# An antibody Fv against an HPF/RaiA family protein

The target is an HPF/RaiA family ribosome-associated protein from a Verrucomicrobiales bacterium, possibly a single domain of it. The site is a helical surface where hydrophobic side chains lie among charged and polar ones.

Target sequence: MKLTLTHRNHAPSKSIVELIQKELEALKADLQIDEARVHMERSLTDSPPFTASFHLVTPGPDVIVNATDHTLRAAVLKAFQQIMNKISHRHSKRLHRREVAPAIELSRRRPAGGHRSRP

Starting Fv: VH: EVQLVQSGAELKKPGESLKISCKASGYFLSRYIFVWVRQMPGEGLEWMGSIQLSDSDTRYSLSFEGRVTFSVDKSTTTAYLQWSSLKVSDSAIYYCARGPSLMSLPSFLGPWGQGTLVTVSS VL: DIVMTQSPSSLSASVGDRVTITCRASQSIGEDLNWYQQKPGKAPKVLIYAASILQSGIPSRFSGSGSGSHFTLTISSLQPEDFATYYCQEYDSSGIYTFGQGTKVEIK

Co-folded model of the target and the binder:
């Protein structure tokens, strides 16, 4: 996935950049993303002043969202919520599970080599 | 948009087993898990634990470990909550909710199922 | 484990009043705090997530603030439909969800 981060009138903190990278990586489990273009802007005149704009290039329709809020972090979190809603909506019709074949019933416990419950 | 639909109310006797369900409609994003929450009559919300649909990775709160079993069916996108032997103290409303996984953006519980009332009485 | 403590446990207020509910975490949780509303006989619904972000479809009279270990939910002008119990809830990176004990809001 090619990632382009741009900004105007406010540079994102390292933690915001890491948040964006982490969450875009997580989306790849549910959406093939060829390119992500992320623009973060502080308006000097508008309220709320921060905008986060995402353009996700996919083999199908692109995902484009814009969100605004009083902090950049809030605008970014809102934008990700909109993205997740759009991905879920595109898949919202229960896909005909016959293409996947019925899943084998998992035992009530005990993944074989796996993680175990922890308090 | 995802919706969670739970199985209907249950009236049981102590010692009986029970399995209740929570079926998700719509696409269940891989970053999300099923979360079970108990609400005893007149009380607040208690986190019971969670289960991941993809690999059945489970977490139980200390209060519920060994008392209930979670399971999932990937083909129907359904989570289950089971008791092997019900007690009167298990009488409560049980909610399922969609929650974030450990590796996901911090987020909230929602949507919620409508709740399943379980009444256990002699 | 993190303990979440809400105050007050209940309150009565008139329509139009400003209502403030507080939530304290036993240790710092950054901004990983959500607020839920639950009406009698209904499932909870999220009002605010990440301490301050208003969920889509929730009226703007609801607002949240705070970080670290001290958080507030404010209803700027209480409406009759706001009669409910309110819960704060933390989410940490370990995947533990802890609810406050709830605050019942009654309208007089």
């Amino acid at each position: 996935m090619k990632l382009t981060l741009t900004h105007r009138n406010h540079a994102p903190s390292k933690s915001i950049v890491e948040l964006i990278q982490k969450e875009l990586e997580a989306l790849k489990a549910d959406l093939q993303i060829d390119e992500a273009r992320v623009h973060m802007e502080r308006s000097l005149t508008d309220s709320p002043p921060f905008t986060a704009s995402f353009h996700l290039v996919t083999p199908g329709p692109d995902v484009i969202v814009n969100a605004t809020d009083h902090t950049l972090r809030a605008a970014v979190l809102k934008a990700f919520q909109q993205i997740m809603n759009k991905i879920s909506h595109r898949h919202s019709k229960r896909l005909h599970r016959r293409e996947v074949a019925p899943a084998i019933e998992l035992s009530r416990r005990r993944p074989a080599g796996g993680h175990r419950s922890r308090p | 948009e995802v919706q969670l639909v739970q199985s209907g109310a249950e009236l049981k006797k102590p010692g009986e087993s029970l399995k209740i369900s929570c079926k998700a409609s719509g696409y269940f994003l891989s970053r999300y898990i099923f979360v079970w929450v108990r609400q005893m009559p007149g009380e607040g919300l208690e986190w019971m634990g969670s289960i991941q649909l993809s690999d059945s990775d489970t977490r139980y709160s200390l209060s519920f470990e060994g008392r209930v079993t979670f399971s999932v069916d990937k083909s129907t996108t359904t989570a289950y909550l089971q008791w092997s032997s019900l007690k009167v103290s298990d009488s409560a409303i049980y909610y399922c909710a969609r929650g974030p996984s450990l590796m996901s953006l911090p987020s909230f519980l929602g949507p919620w199922g409508q709740g399943t009332l379980v009444t256990v009485s002699s | 484990d993190i303990v979440m403590t809400q105050s007050p446990s209940s309150l009565s207020a008139s329509v139009g009043d400003r209502v403030t509910i507080t939530c304290r975490a036993s240790q710092s949780i950054g901004e990983d705090l959500n607020w839920y509303q639950q009406k009698p006989g209904k499932a909870p619904k999220v009002l605010i997530y990440a301490a301050s972000i208003l969920q889509s479809g929730i009226p703007s009279r609801f607002s949240g603030s705070g970080s670290g270990s001290h958080f507030t939910l404010t209803i700027s002008s209480l409406q009759p439909e706001d009669f409910a119990t309110y819960y704060c809830q933390e989410y940490d990176s370990s995947g533990i969800y802890t609810f406050g004990q709830g605050t019942k809001v009654e309208i007089k």

Antibody residues carry the prefix H: (heavy) or L: (light) and are numbered sequentially along each chain; residues without a prefix belong to the target. Every structure and effect here comes from a computed model of the interface, not from measurement.

In the starting design, which is the first lead, CDR-H1 runs along D30, M84, I87, S88 and H91. CDR-H3 meets L19, E23, L77, F80 and Q81, and the light chain sits by R73, A74, L77 and K78.

## CDR-H1 and the surrounding loops

With H:Y27H/Y32Q/F108W, the binder is predicted to hold the target far less firmly. In the lead, H:Y27 hydrogen-bonds to D30 and lies against S88 and H91, H:Y32 grazes Q81 and M84, and H:F108 rests on Q81. The mutant has no reliable pose, so the loss cannot be traced to any one aromatic replacement.

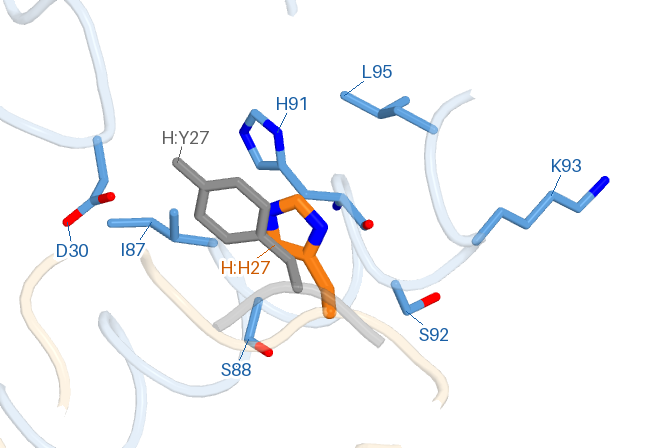
H:Y27H laid onto the lead's pose near D30, S88 and H91, with the old side chain gray, the new one orange and target residues blue. Dashes in these pictures mark polar contacts in a single prediction; some don't hold up in repeat predictions, and the text doesn't count them.

For H:S30N/S56M/S104R, predicted binding deteriorates relative to the current lead. H:N30 keeps the serine's hydrogen bonding to D30, and position H:56 stays clear of the target. H:R104 gains a backbone hydrogen bond to E23 but brings its positive charge close to K22. That repulsion may contribute, as may the loss of H:Y27 packing on D30 and S88.

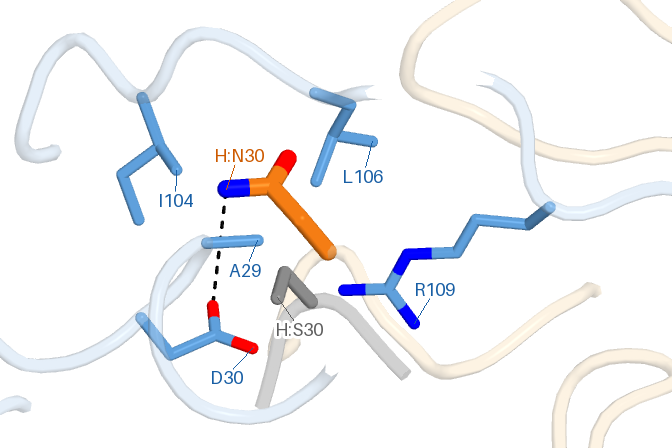
H:S30N beside A29 and D30.

Once H:G26N/R31I and L:A50D are made, the binder is expected to grip the target far more loosely than the current lead does. No dependable pose emerges. H:G26 only brushes S92, and L:A50 only brushes R73 and L77, whereas H:R31 forms a salt bridge with E23 and lies on M84. Isoleucine cannot supply that charge, which makes it a suspect, though it is not tested alone.

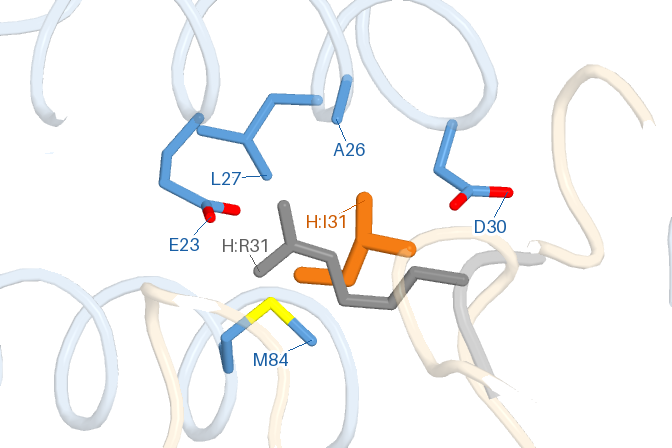
H:R31I near E23, D30 and M84.

The H:G26Y/Y32I/D57Y mutant is predicted to be a far weaker binder than the current lead, and its placement is uncertain. H:G26 and H:Y32 have only glancing contacts in the lead and H:D57 has no steady ones, so contacts do not explain the drop. Replacing a glycine or an aromatic ring could reshape CDR-H1.

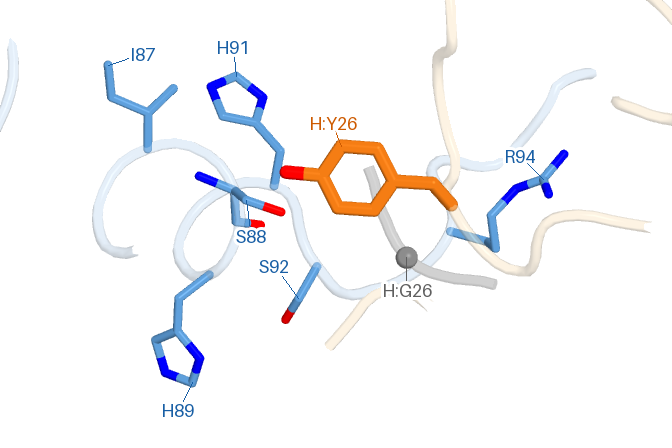
H:G26Y laid onto the lead's pose near S88, H91 and S92.

The binder bearing H:R31N alone is modelled to stick far worse than the current lead. The short, neutral asparagine gives up the E23 salt bridge and the packing on M84, merely skimming D30 and M84. The pose shifts and H:F108 leaves Q81. This lead appears to depend on arginine's reach and charge to anchor it at E23.

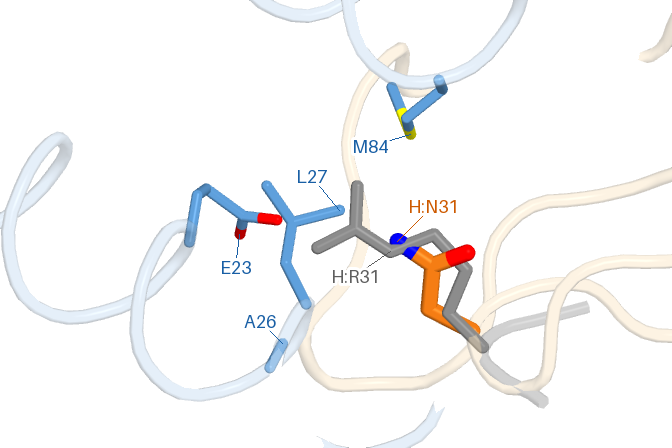
H:R31N near E23 and M84.

## CDR-H3 at E23, L77 and F80

With H:S104E/F108L, the predicted hold on the target is far less firm, and the model settles on no trustworthy pose. H:S104 lies just within reach of E23, so a glutamate there could be repelled. Leucine also removes the ring that rests on Q81. Either replacement could be responsible.

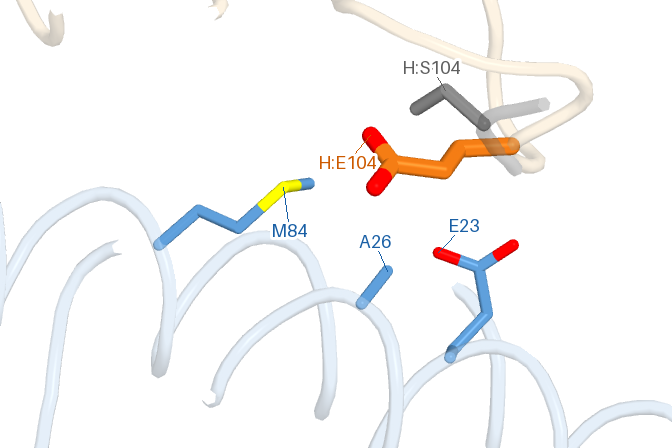
H:S104E laid onto the lead's pose near E23, A26 and M84.

For H:L105P/P106L/G110D, predicted binding improves, and this mutant becomes the current lead. H:L105 had packed against L19, E23, L77 and F80, with a backbone hydrogen bond to E23; proline keeps only L19 and L77. In the shifted pose, however, H:L106 covers L77, F80 and M84, where the old proline made no steady contact. H:D110 stays off the target, and H:Y27 loses its packing on D30. The loop seems to profit from moving its leucine one position along the hydrophobic patch.

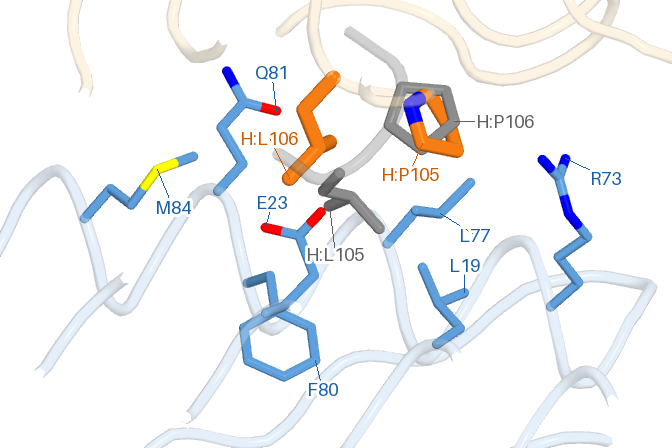
H:L105P/P106L, with the old binder laid onto the new pose, near L19, L77, F80 and M84.

Once H:L106P is made, the expected grip is looser than the current lead's. The pose moves, and the restored proline only grazes L77, Q81 and M84. This single reversal shows that the leucine matters in this loop, probably because its branched side chain reaches hydrophobic surface that the compact proline ring cannot.

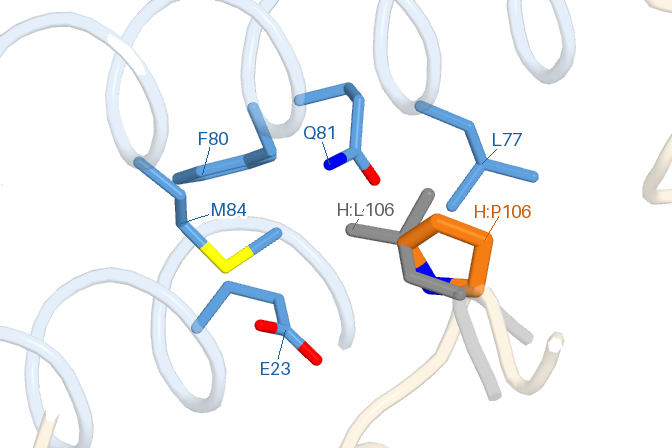
H:L106P near L77, F80 and M84.

## CDR-H1 around D30, with H:F108

The H:S30K mutant is about level with the current lead in predicted binding and is not carried forward. Lysine loses the serine's side-chain hydrogen bond to D30 but keeps the backbone one and lies against A29 and D30, without forming a salt bridge. As the pose adjusts, H:R31 gains a backbone hydrogen bond to D30. These exchanges appear to cancel.

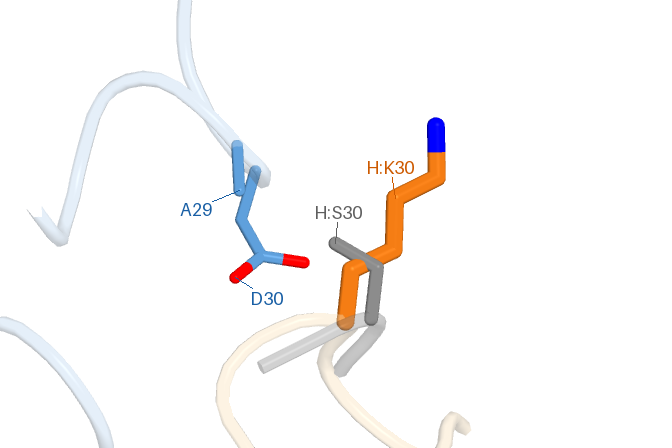
H:S30K, with the old binder laid onto the new pose, beside A29 and D30.

The binder bearing H:Y27H/F108V is predicted to stick far worse than the current lead, with no credible pose. In the lead, H:Y27 hydrogen-bonds to D30, makes backbone hydrogen bonds with S88 and S92, and packs against H91, while H:F108 covers Q81. Both replacements are smaller and may fall short of these partners, but their effects cannot be separated.

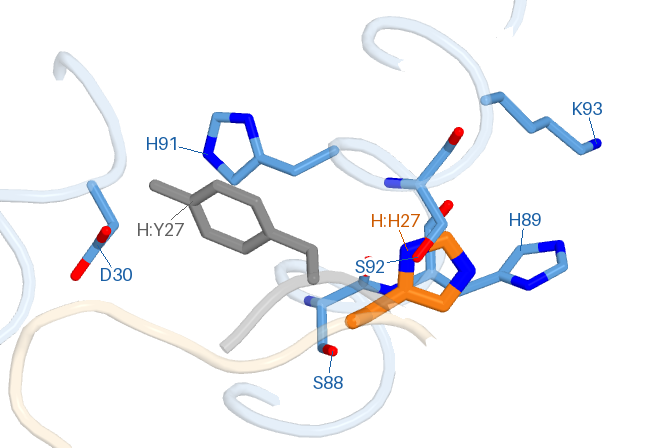
H:Y27H laid onto the lead's pose near D30, S88, H91 and S92.

With H:S30R/R31N/Y32Q, the binder is computed to hold the target far less firmly, again without a reliable pose. The replacements remove the serine hydroxyl at D30, the arginine that bridges to E23, and a light touch on M84. Since H:R31N was very costly alone in the starting design, it is the likeliest cause, and arginine at the neighboring position does not make up for it.

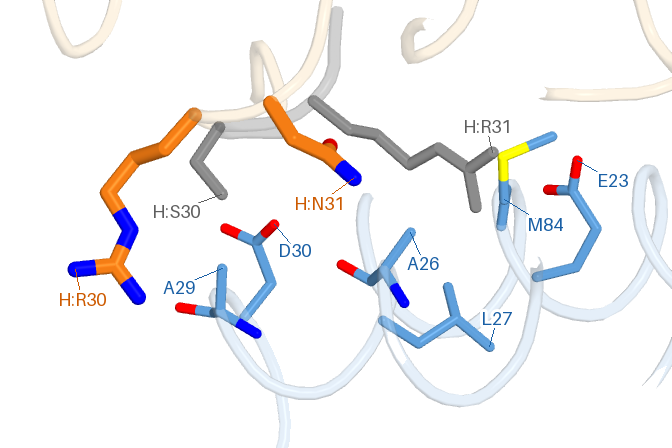
H:S30R/R31N laid onto the lead's pose near E23, D30 and M84.

## From E23 and R73 across to H91

For H:P100Y/P105E, predicted binding improves, making this mutant the current lead. H:P100 had no steady contact, whereas tyrosine hydrogen-bonds to E23 and packs on E23 and M84. H:E105 gives up L19 but stays on L77 and forms a salt bridge with R73.

The pose shifts, bringing H:L102 against K22 and E23 and H:Y32 against M84, while H:L106 leaves F80. H:R31 loses both E23 and M84, so the tyrosine seems to take over its role. Both replacements suit their surroundings, and neither can claim the gain alone.

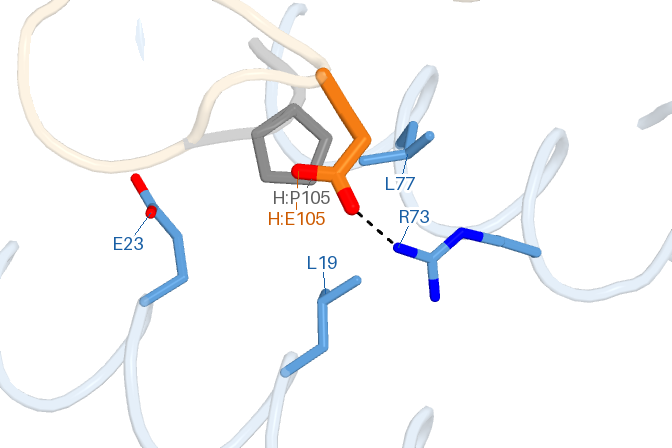
H:P105E near L19, R73 and L77.

Once H:Y27H/L106R is made, the binder is expected to grip far more loosely than the current lead does. H:H27 hydrogen-bonds to H91 and touches L95, but loses the packing on S88 and the backbone bond to S92. H:R106 lies on L77 and F80 and forms a salt bridge with E23. In the altered pose H:R31 also returns to E23 and M84, while H:Y100 leaves E23 and H:L102 leaves K22. The new salt bridges apparently do not repay what is displaced.

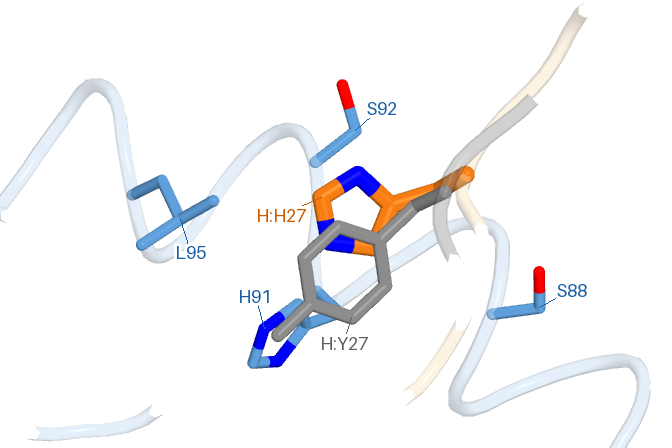
H:Y27H, with the old binder laid onto the new pose, near S88, H91, S92 and L95.

The H:M103S mutant is predicted to be a stronger binder than the current lead and takes its place. Methionine packed against L19 and E23; serine trades that packing for side-chain and backbone hydrogen bonds with E23. As the only replacement, it earns the credit. A small hydroxyl donor probably suits the carboxylate better than a bulky nonpolar chain does.

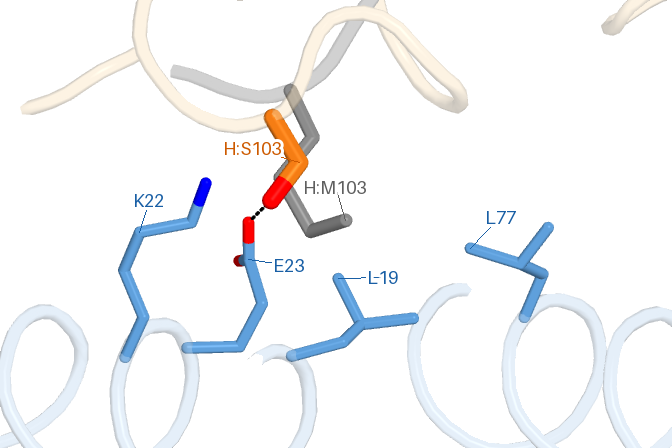
H:M103S near L19, K22 and E23.

The binder bearing H:G26N/Y27Q/Y100R is modelled to stick worse than the current lead. H:N26 brushes S92 as glycine did. H:Q27 keeps only L95, losing the tyrosine's contacts with D30, S88, H91 and S92. H:R100 stays on M84 but hydrogen-bonds to Q81 instead of E23. The pose shifts, H:L102 leaves K22 and E23, and H:S103 loses its backbone bond to E23. H:L29 now meets H91 and H:R31 regains E23 and M84, but these gains seem too small to offset losing both tyrosines.

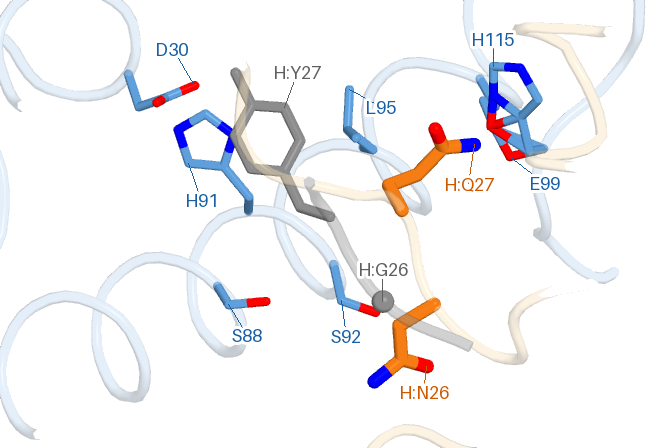
H:G26N/Y27Q near D30, S88, H91, S92 and L95.

## The interface as a whole

The best design is the H:M103S lead, which carries H:P100Y/M103S/L105E/P106L/G110D relative to the start, all in CDR-H3. It is predicted to bind far better than the starting Fv, and its modelled interface is confident.

Final Fv: VH: EVQLVQSGAELKKPGESLKISCKASGYFLSRYIFVWVRQMPGEGLEWMGSIQLSDSDTRYSLSFEGRVTFSVDKSTTTAYLQWSSLKVSDSAIYYCARGYSLSSELSFLDPWGQGTLVTVSS VL: DIVMTQSPSSLSASVGDRVTITCRASQSIGEDLNWYQQKPGKAPKVLIYAASILQSGIPSRFSGSGSGSHFTLTISSLQPEDFATYYCQEYDSSGIYTFGQGTKVEIK

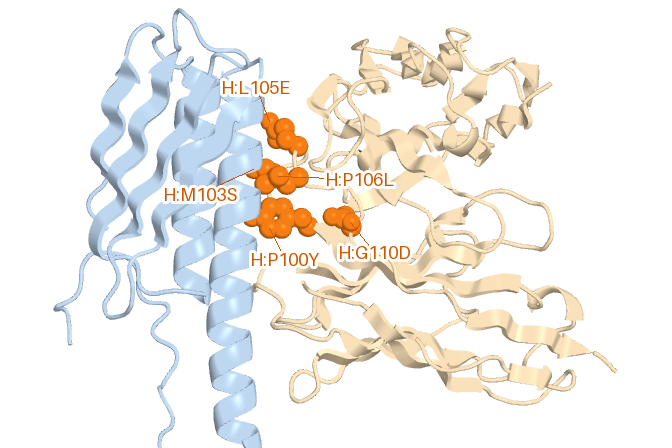
The final complex, with the target pale blue, the binder pale orange and side chains that differ from the start as orange spheres.

The predictions favor a CDR-H3 that offers E23 neutral hydrogen-bond donors: a tyrosine at H:100 that also covers M84, and a small serine at H:103. Alongside them, they favor leucine at H:102 against K22 and E23, glutamate at H:105 facing R73, leucine at H:106 on L77, and phenylalanine at H:108 on Q81. The single replacements at H:103 and H:106 give the most direct support.

In CDR-H1, the favored designs keep H:Y27 spanning D30 to L95 and the hydrophobic H:L29 against M84 and I87. H:30 bonds to D30 through its backbone and tolerated lysine as well as serine. The unchanged light chain adds L:Y49 on L77 and Q81, L:I53 on A74, and L:Q55 hydrogen-bonded to Q81.

The predictions argue against proline at H:106 and against removing H:R31 while it anchors E23. Every mutant that replaces H:Y27, H:Y32, H:F108 or H:G26, or puts a charge at H:104, also fares worse, although always in combination with other replacements. Extra salt bridges to E23 are not favored when they come at the cost of the surrounding hydrogen bonds and packing.